# Mutating a minibinder against the methyltransferase TrmY

The target is bacterial tRNA (pseudouridine(54)-N(1))-methyltransferase TrmY.

Target sequence: MRFFVLRARKGPTSPAAVGRAMGYPDHFEVIAHSVVSALMISKQTRNDVVFHVVLEGSPVPPVTVTFNSASMGSLGGFDEASIADVFRRILKPAADLTKEEQLEVEPGIQLCKISFEALIRGLSGRMPVYILDKKGDDIRSAKFTGDCAFIFTDHIPMQKKTLSLLKRLGVRGLSLGPKVLFAAHCITVVHNELDRREAVG

Starting binder: SKKIRFKYSENAFIINFVLSVGISKLKSGQKKEGQKDLSEAANAMLNYKKSKKILKKIFKKYEPDLIKYGLKKQAKKIKKKLKQ

Computed backbone of the complex, before any changes:
Amino acid sequence: MRFFVLRARKGPTSPAAVGRAMGYPDHFEVIAHSVVSALMISKQTRNDVVFHVVLEGSPVPPVTVTFNSASMGSLGGFDEASIADVFRRILKPAADLTKEEQLEVEPGIQLCKISFEALIRGLSGRMPVYILDKKGDDIRSAKFTGDCAFIFTDHIPMQKKTLSLLKRLGVRGLSLGPKVLFAAHCITVVHNELDRREAVG
Amino acid sequence: SKKIRFKYSENAFIINFVLSVGISKLKSGQKKEGQKDLSEAANAMLNYKKSKKILKKIFKKYEPDLIKYGLKKQAKKIKKKLKQ
């Protein structure tokens, strides 16, 4: 199982906010492209991925959307407008959630109020967790035995206190290569390395 | 470190997440690791105190898997807790 986490500091937390985020290329586009890269290959959905999208934008942050590709249906398309329609639909109950509630809004899609930090604490207690770092271990030489989690973010730098927490949790740096890539492209690079390893075995 | 270790019984999301991961491991042939995950989540459910309604929803979803993967005794304990 492959675990992906996108921290979207500008990610909308209501249906109406999705509409406003569509007017800003950097706020929803990264989410939509990352959903496609994490969950889809050409003309089909992967079945071995859990994708957490941590939405930290207005009006009711945080909202974490969890996609389980093993149990979810079609998203209706892979363009930004189709993914926006998915988020408008699944975020309808977001304002009424309490901190302890988990709501399966559609098969394989869950909504909850877990923060980024609490999610990473949970993951790091159970599996190796990686964050992209130019100075990290080369992905081609890293060992992936069992479940692994990979952290991706928007273009906004993480706060120093958050980076310190991730280090204390044992989150490891991972280098994908010499160029800085969009989050969705980074997700694809990680998938390709794991796919190549599974093909050999 | 012990300072930052998260207790499963503190958050229903983590209980549900650990169950989902454990089942994925069992389906992929990682029987020992998956069964350990399910056992740990079942224990967390026994200690979960924040909302009986939320616990009931989680248990209803995963009771068949707990029984299927050899945790019938733990499933009975959780069911008894939910009746109280």

All structures and binding effects here are computed, and only experiments could confirm them.

## E40K+K61I

The binder's Glu40, on helix 2, forms a salt bridge with the target's Arg126, and Lys61, on helix 3, forms one with Glu104. Suppose E40K+K61I is introduced: what happens to binding?

It probably weakens, so the starting design remains the current lead. The variant has no reliable pose, but losing both charge pairs and putting lysine near an arginine plausibly hurts.

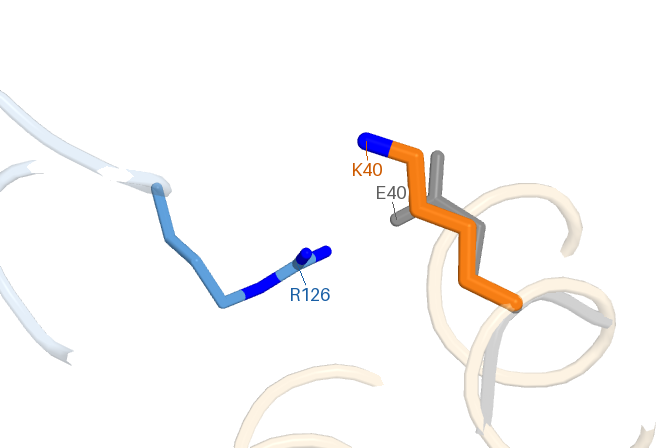
E40K near the target's Arg126, with the variant overlaid on the earlier pose (old side chain gray, new orange, target residues blue). In every panel, a dashed line is a polar contact in that particular model; a bond that most other predictions lack is treated as absent in the text.

## S20Q+K25Y

On binder helix 1, Ser20 grazes the target's Asn68, while Lys25 pairs with Asp147 but lies near the like-charged Arg126. What does S20Q+K25Y do to binding?

Predicted binding stays put, and neither mutation is kept. Gln20 hydrogen-bonds to the target's Gln110, while Tyr25 rests on Met1 and hydrogen-bonds to Asp147. These gains may simply offset the lost salt bridge.

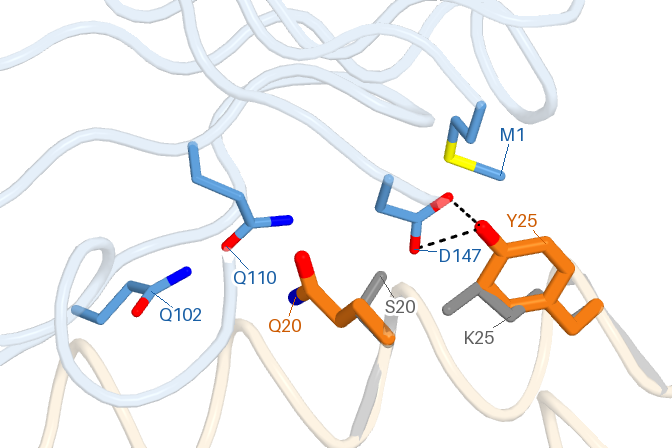
K25Y and S20Q with the target's Met1, Gln102, Gln110 and Asp147, the old binder overlaid on the new pose.

## N16Q+I58V

The binder's Asn16, on helix 1, hydrogen-bonds to the target's Gln102 and Gln110; Ile58, on helix 3, has no lasting contact. Is N16Q+I58V a good idea or a bad one?

Neither, really: modelled binding holds steady, and the current lead stays. The pose shifts, and the longer Gln16 lies against Gln102 without either hydrogen bond, suggesting that those bonds are dispensable. Val58 remains off the interface.

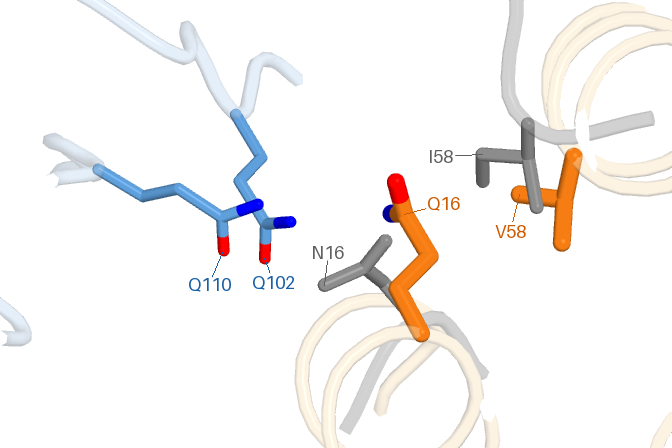
N16Q and I58V, with the target's Gln102 and Gln110.

## I14E+N16Q

On binder helix 1, Ile14 only brushes the target's Ile114, Ala118 and Gly122, while Asn16 bonds to Gln102 and Gln110. Would I14E+N16Q be worth keeping?

Not especially; predicted binding barely changes, and both mutations are dropped. Gln16 again loses the hydrogen bonds. In a shifted pose, Glu14 meets the target's Gly122 and pairs with Arg126, while the binder's Asp37 and Glu40 let go of that arginine. One acidic partner seems to replace the others.

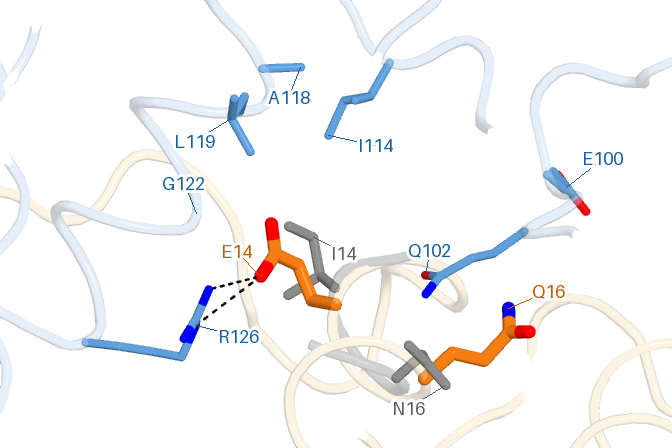
I14E and N16Q among target residues including Gln102, Gly122 and Arg126.

## A12L+F13L+K25A

On binder helix 1, Ala12 hydrogen-bonds through its backbone to the target's Glu100 and Gln102. Phe13 sits against Gln102, Cys112, Ile114 and Leu119, and Lys25 pairs with Asp147. Does A12L+F13L+K25A make the binder stickier?

No, it is predicted to be far less sticky, and it is discarded. No dependable pose emerges. Removing an aromatic ring from a largely hydrophobic patch could be responsible, but so could added bulk at position 12 or the missing lysine.

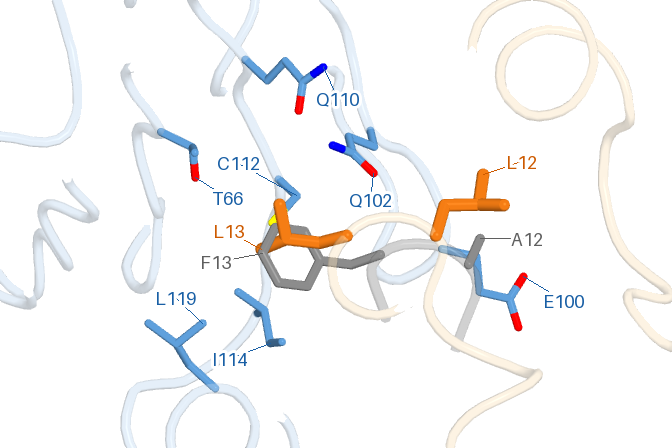
F13L and A12L near target residues including Glu100, Gln102, Cys112, Ile114 and Leu119.

## Q30T+I58L

The binder's Gln30, in a loop, skims the target's Asp147, and Ile58 has no regular partner. Does Q30T+I58L undermine what the current lead does well?

No, the variant keeps pace in the predictions, without taking over. Neither new side chain holds on to the target, which probably explains the indifference.

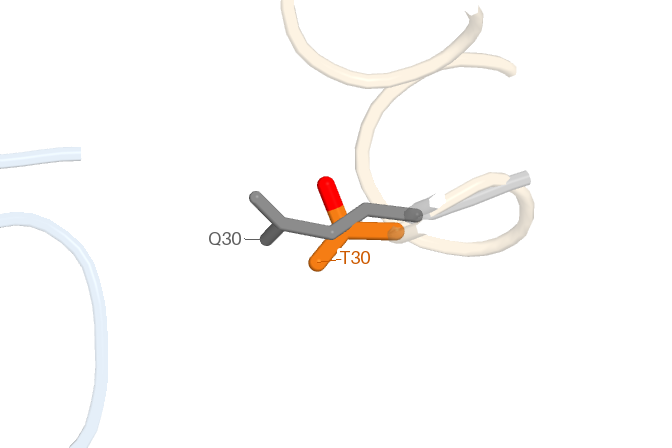
Q30T, with the old binder overlaid on the new pose and no target residue close enough to draw.

## Y8W+V21R+E40Q

The binder's loop residue Tyr8 lies against the target's Arg126 and hydrogen-bonds to it. Glu40 pairs with the same arginine, and Val21, on helix 1, touches Phe3. What would follow from Y8W+V21R+E40Q?

Binding would probably weaken greatly, so the current lead stands. With no trustworthy pose, the cause is uncertain: the target's Arg126 loses a hydroxyl and an acidic partner, while a long, charged side chain replaces a compact hydrophobic one beside Phe3.

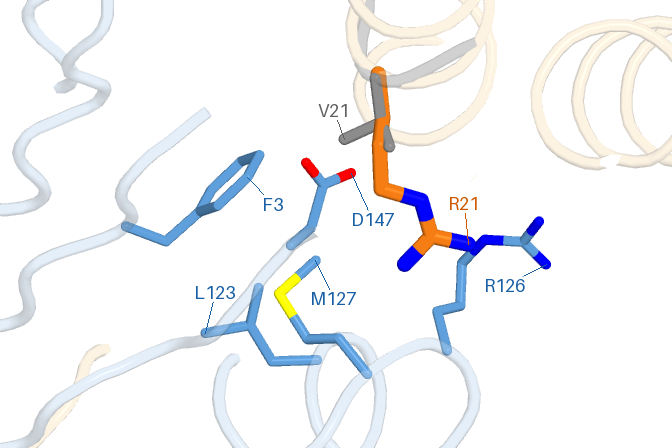
V21R near the target's Phe3, Leu123, Arg126, Met127 and Asp147, the variant overlaid on the earlier pose.

## F13L+K25H+Q30D

The binder's Phe13 covers the target's patch around Cys112 and Ile114, Lys25 pairs with Asp147, and Gln30 grazes that aspartate. With F13L+K25H+Q30D in place, what happens to binding?

Predicted binding falls sharply, the pose is unresolved, and nothing is carried forward. The recurrence of F13L raises suspicion, although exchanging a lysine for histidine and adding an acid near the target's Asp147 could also be costly.

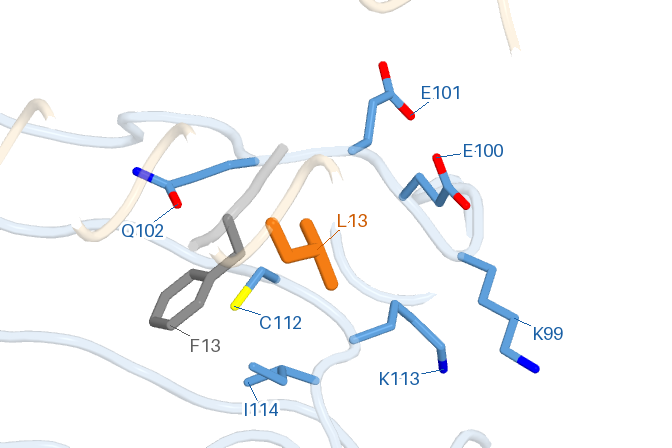
F13L near target residues including Gln102, Cys112 and Ile114.

## I14L+S24L+K61Q

On binder helix 1, Ile14 lightly touches the target around Gly122, and Ser24 brushes Met1. On helix 3, Lys61 pairs with Glu104. Is I14L+S24L+K61Q a good idea or a bad one?

Neither: computed binding is about level, and the current lead is unchanged. The pose shifts, with Leu14 against the target's Gly122 and Leu24 against Met1 and Ala70. Gln61 hardly reaches Glu104, so that salt bridge appears expendable, at least alongside the new packing.

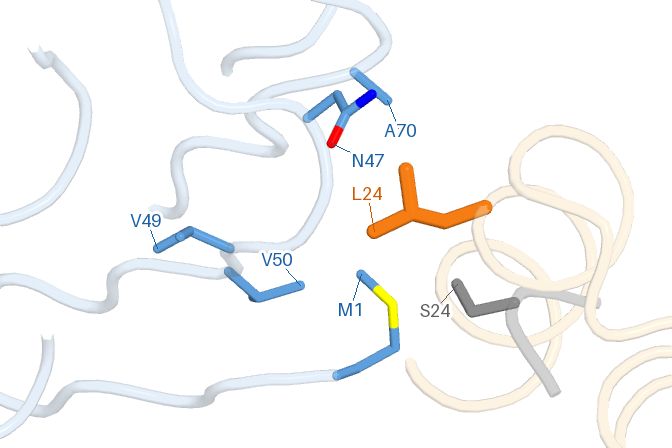
S24L near target residues including Met1 and Ala70.

## A12S+F17L+F59A

The backbone of the binder's Ala12 bonds to the target's Glu100 and Gln102. Further along helix 1, Phe17 contacts Phe3, His52, Leu123 and Met127, while Phe59, on helix 3, has no lasting contact. Would A12S+F17L+F59A be worth keeping?

Yes, predicted binding improves greatly, and this variant becomes the current lead. Ser12 retains the backbone bond to the target's Gln102, Leu17 touches only Phe3 and His52, and Ala59 stays off the interface.

Elsewhere, the binder's Phe13 reaches the target's His52, Val21 reaches Met1 and Ser24 hydrogen-bonds to Asn68, though Lys50 loses Glu100. The smaller leucine may let helix 1 settle better against the target's strands, but no mutation can be credited alone.

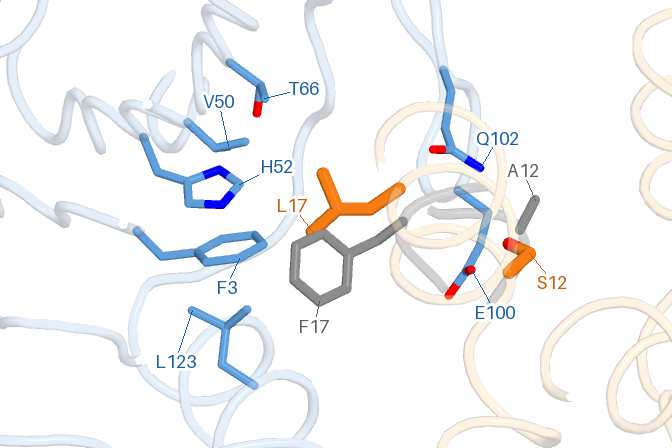
F17L and A12S among target residues including Phe3, His52, Gln102 and Leu123.

## I14F+N16D

In the current lead, Ile14 rests on the target's Gly122, and Asn16 hydrogen-bonds to Gln102 and Gln110. Does I14F+N16D make the binder stickier?

Yes, it is predicted to be stickier, and both mutations join the current lead. Phe14 spreads across the target's Ile114, Leu119, Gly122 and Leu123. Asp16 lies against Gln102 and keeps the bond to Gln110. The binder's Ser12 gains hydrogen bonds to Gln102 and the Glu100 backbone, and Lys57 gains one to the Gln102 backbone.

Glycine leaves room on a helix surface, and a broad ring may fill it better than isoleucine, leucine or glutamate does. Asp16 could share the credit.

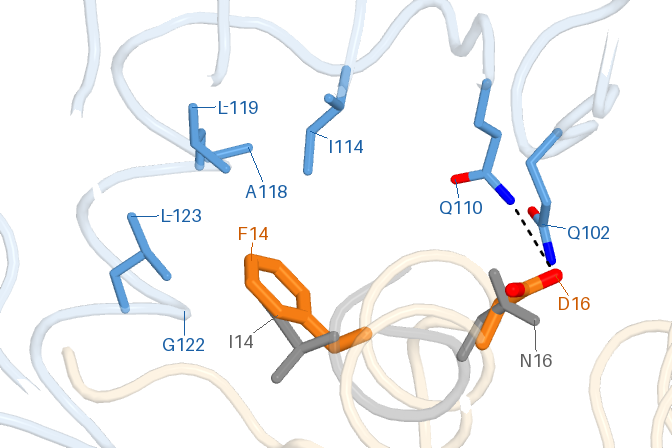
I14F and N16D with target residues including Gln102, Gln110, Ile114, Leu119, Gly122 and Leu123.

## I4S+K7I+L26V

In the current lead, the loop residues Ile4 and Lys7 have no consistent contact with the target, nor does Leu26 on helix 1. Does I4S+K7I+L26V undermine the interface?

No, modelled binding keeps pace, though the variant is not adopted. Ile7 reaches the target's Gly122, while Ser4 and Val26 remain unengaged. The binder's Lys57 loses its bond to Gln102, perhaps cancelling any gain.

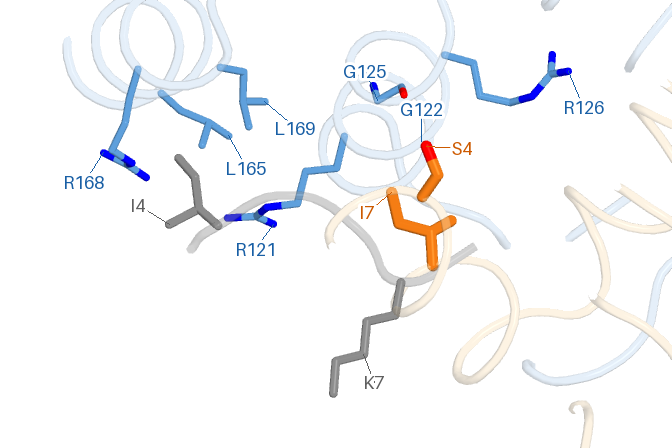
K7I and I4S near target residues including Arg121, Gly122, Gly125 and Arg126.

## I4S+S28A

Neither Ile4 in the binder's opening loop nor Ser28 on helix 1 holds the target. Suppose I4S+S28A is introduced: how does binding respond?

Probably very little, and the current lead stays. The replacements also find no steady partner, so the interface seems indifferent to them.

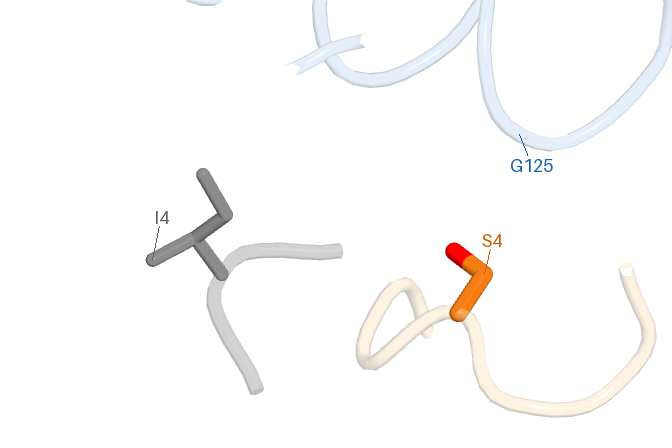
I4S near the target's Gly125, the old binder overlaid on the new pose.

## R5K+F13L

The binder's loop residue Arg5 hydrogen-bonds to the backbone of the target's Gly125, and Phe13 sits against His52, Cys112, Ile114 and Leu119. What does R5K+F13L do to binding?

Predicted binding drops steeply, and the variant is set aside. Lys5 loses the bond. Leu13 gains a backbone bond to the target's Gln102 and keeps Cys112 and Ile114, but misses His52 and Leu119. The binder's Leu17 also leaves His52, and Val21 leaves Phe3.

Leucine may be too small to span this patch. Every variant containing F13L fares far worse, although it never appears alone.

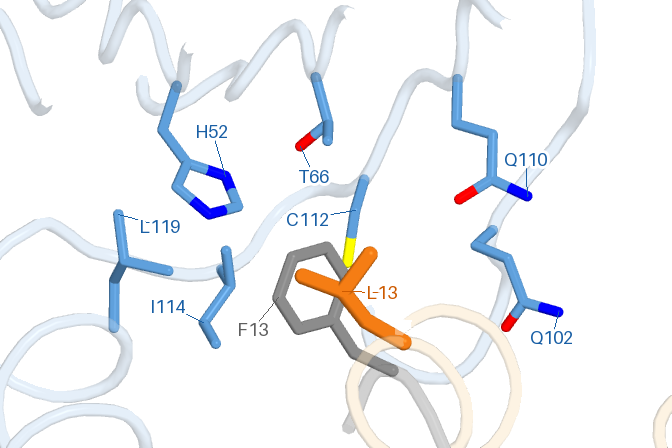
F13L among target residues including His52, Cys112, Ile114 and Leu119.

## I4S+I23V+N43E

The binder's Ile4 in the loop, Ile23 on helix 1 and Asn43 on helix 2 all lack lasting target contacts. Is I4S+I23V+N43E a good idea or a bad one?

Neither; expected binding holds steady, and the mutations are not kept. None of the new residues engages the target, which likely explains the result.

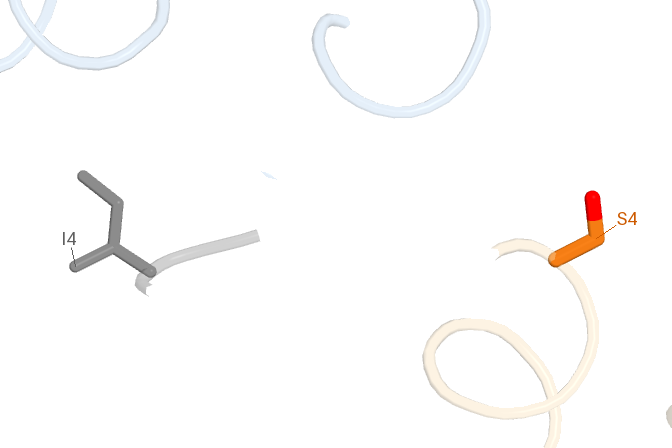
I4S, with the old binder overlaid on the new pose and no target residue near enough to draw.

## What the predictions favor

The best design carries A12S+F17L+F59A and I14F+N16D. Its interface is confidently modelled, and its predicted binding is far better than the starting design's.

Final binder: SKKIRFKYSENSFFIDLVLSVGISKLKSGQKKEGQKDLSEAANAMLNYKKSKKILKKIAKKYEPDLIKYGLKKQAKKIKKKLKQ

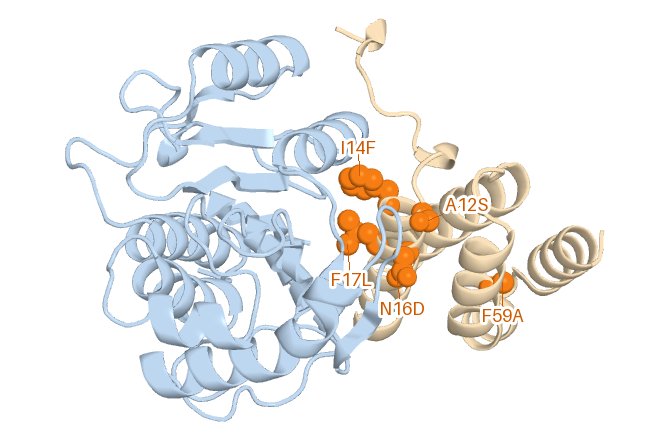
The final complex, with the target pale blue, the binder pale orange and the side chains that differ from the start as orange spheres.

The predictions favor a hydrophobic face on binder helix 1. Phe13 covers the target's His52, Cys112, Ile114 and Leu119, and Phe14 covers the helix surface around Gly122. Smaller nonpolar side chains complete the face, with Leu17 on His52 and Val21 on Met1 and Phe3.

Around this core, they favor short polar side chains on the binder: Ser12 for the target's Glu100 and Gln102, Asp16 for Gln110 and Ser24 for Asn68. The binder's Asp37 and Glu40 supply acidic partners for Arg126. Its Lys25 and Lys61 pair with Asp147 and Glu104, but appear more replaceable.

The changes to avoid, each seen only in combination, are leucine at binder position 13, arginine at 21 and loss of the acid at 40. Mutations confined to positions that do not engage the target offer little predicted gain.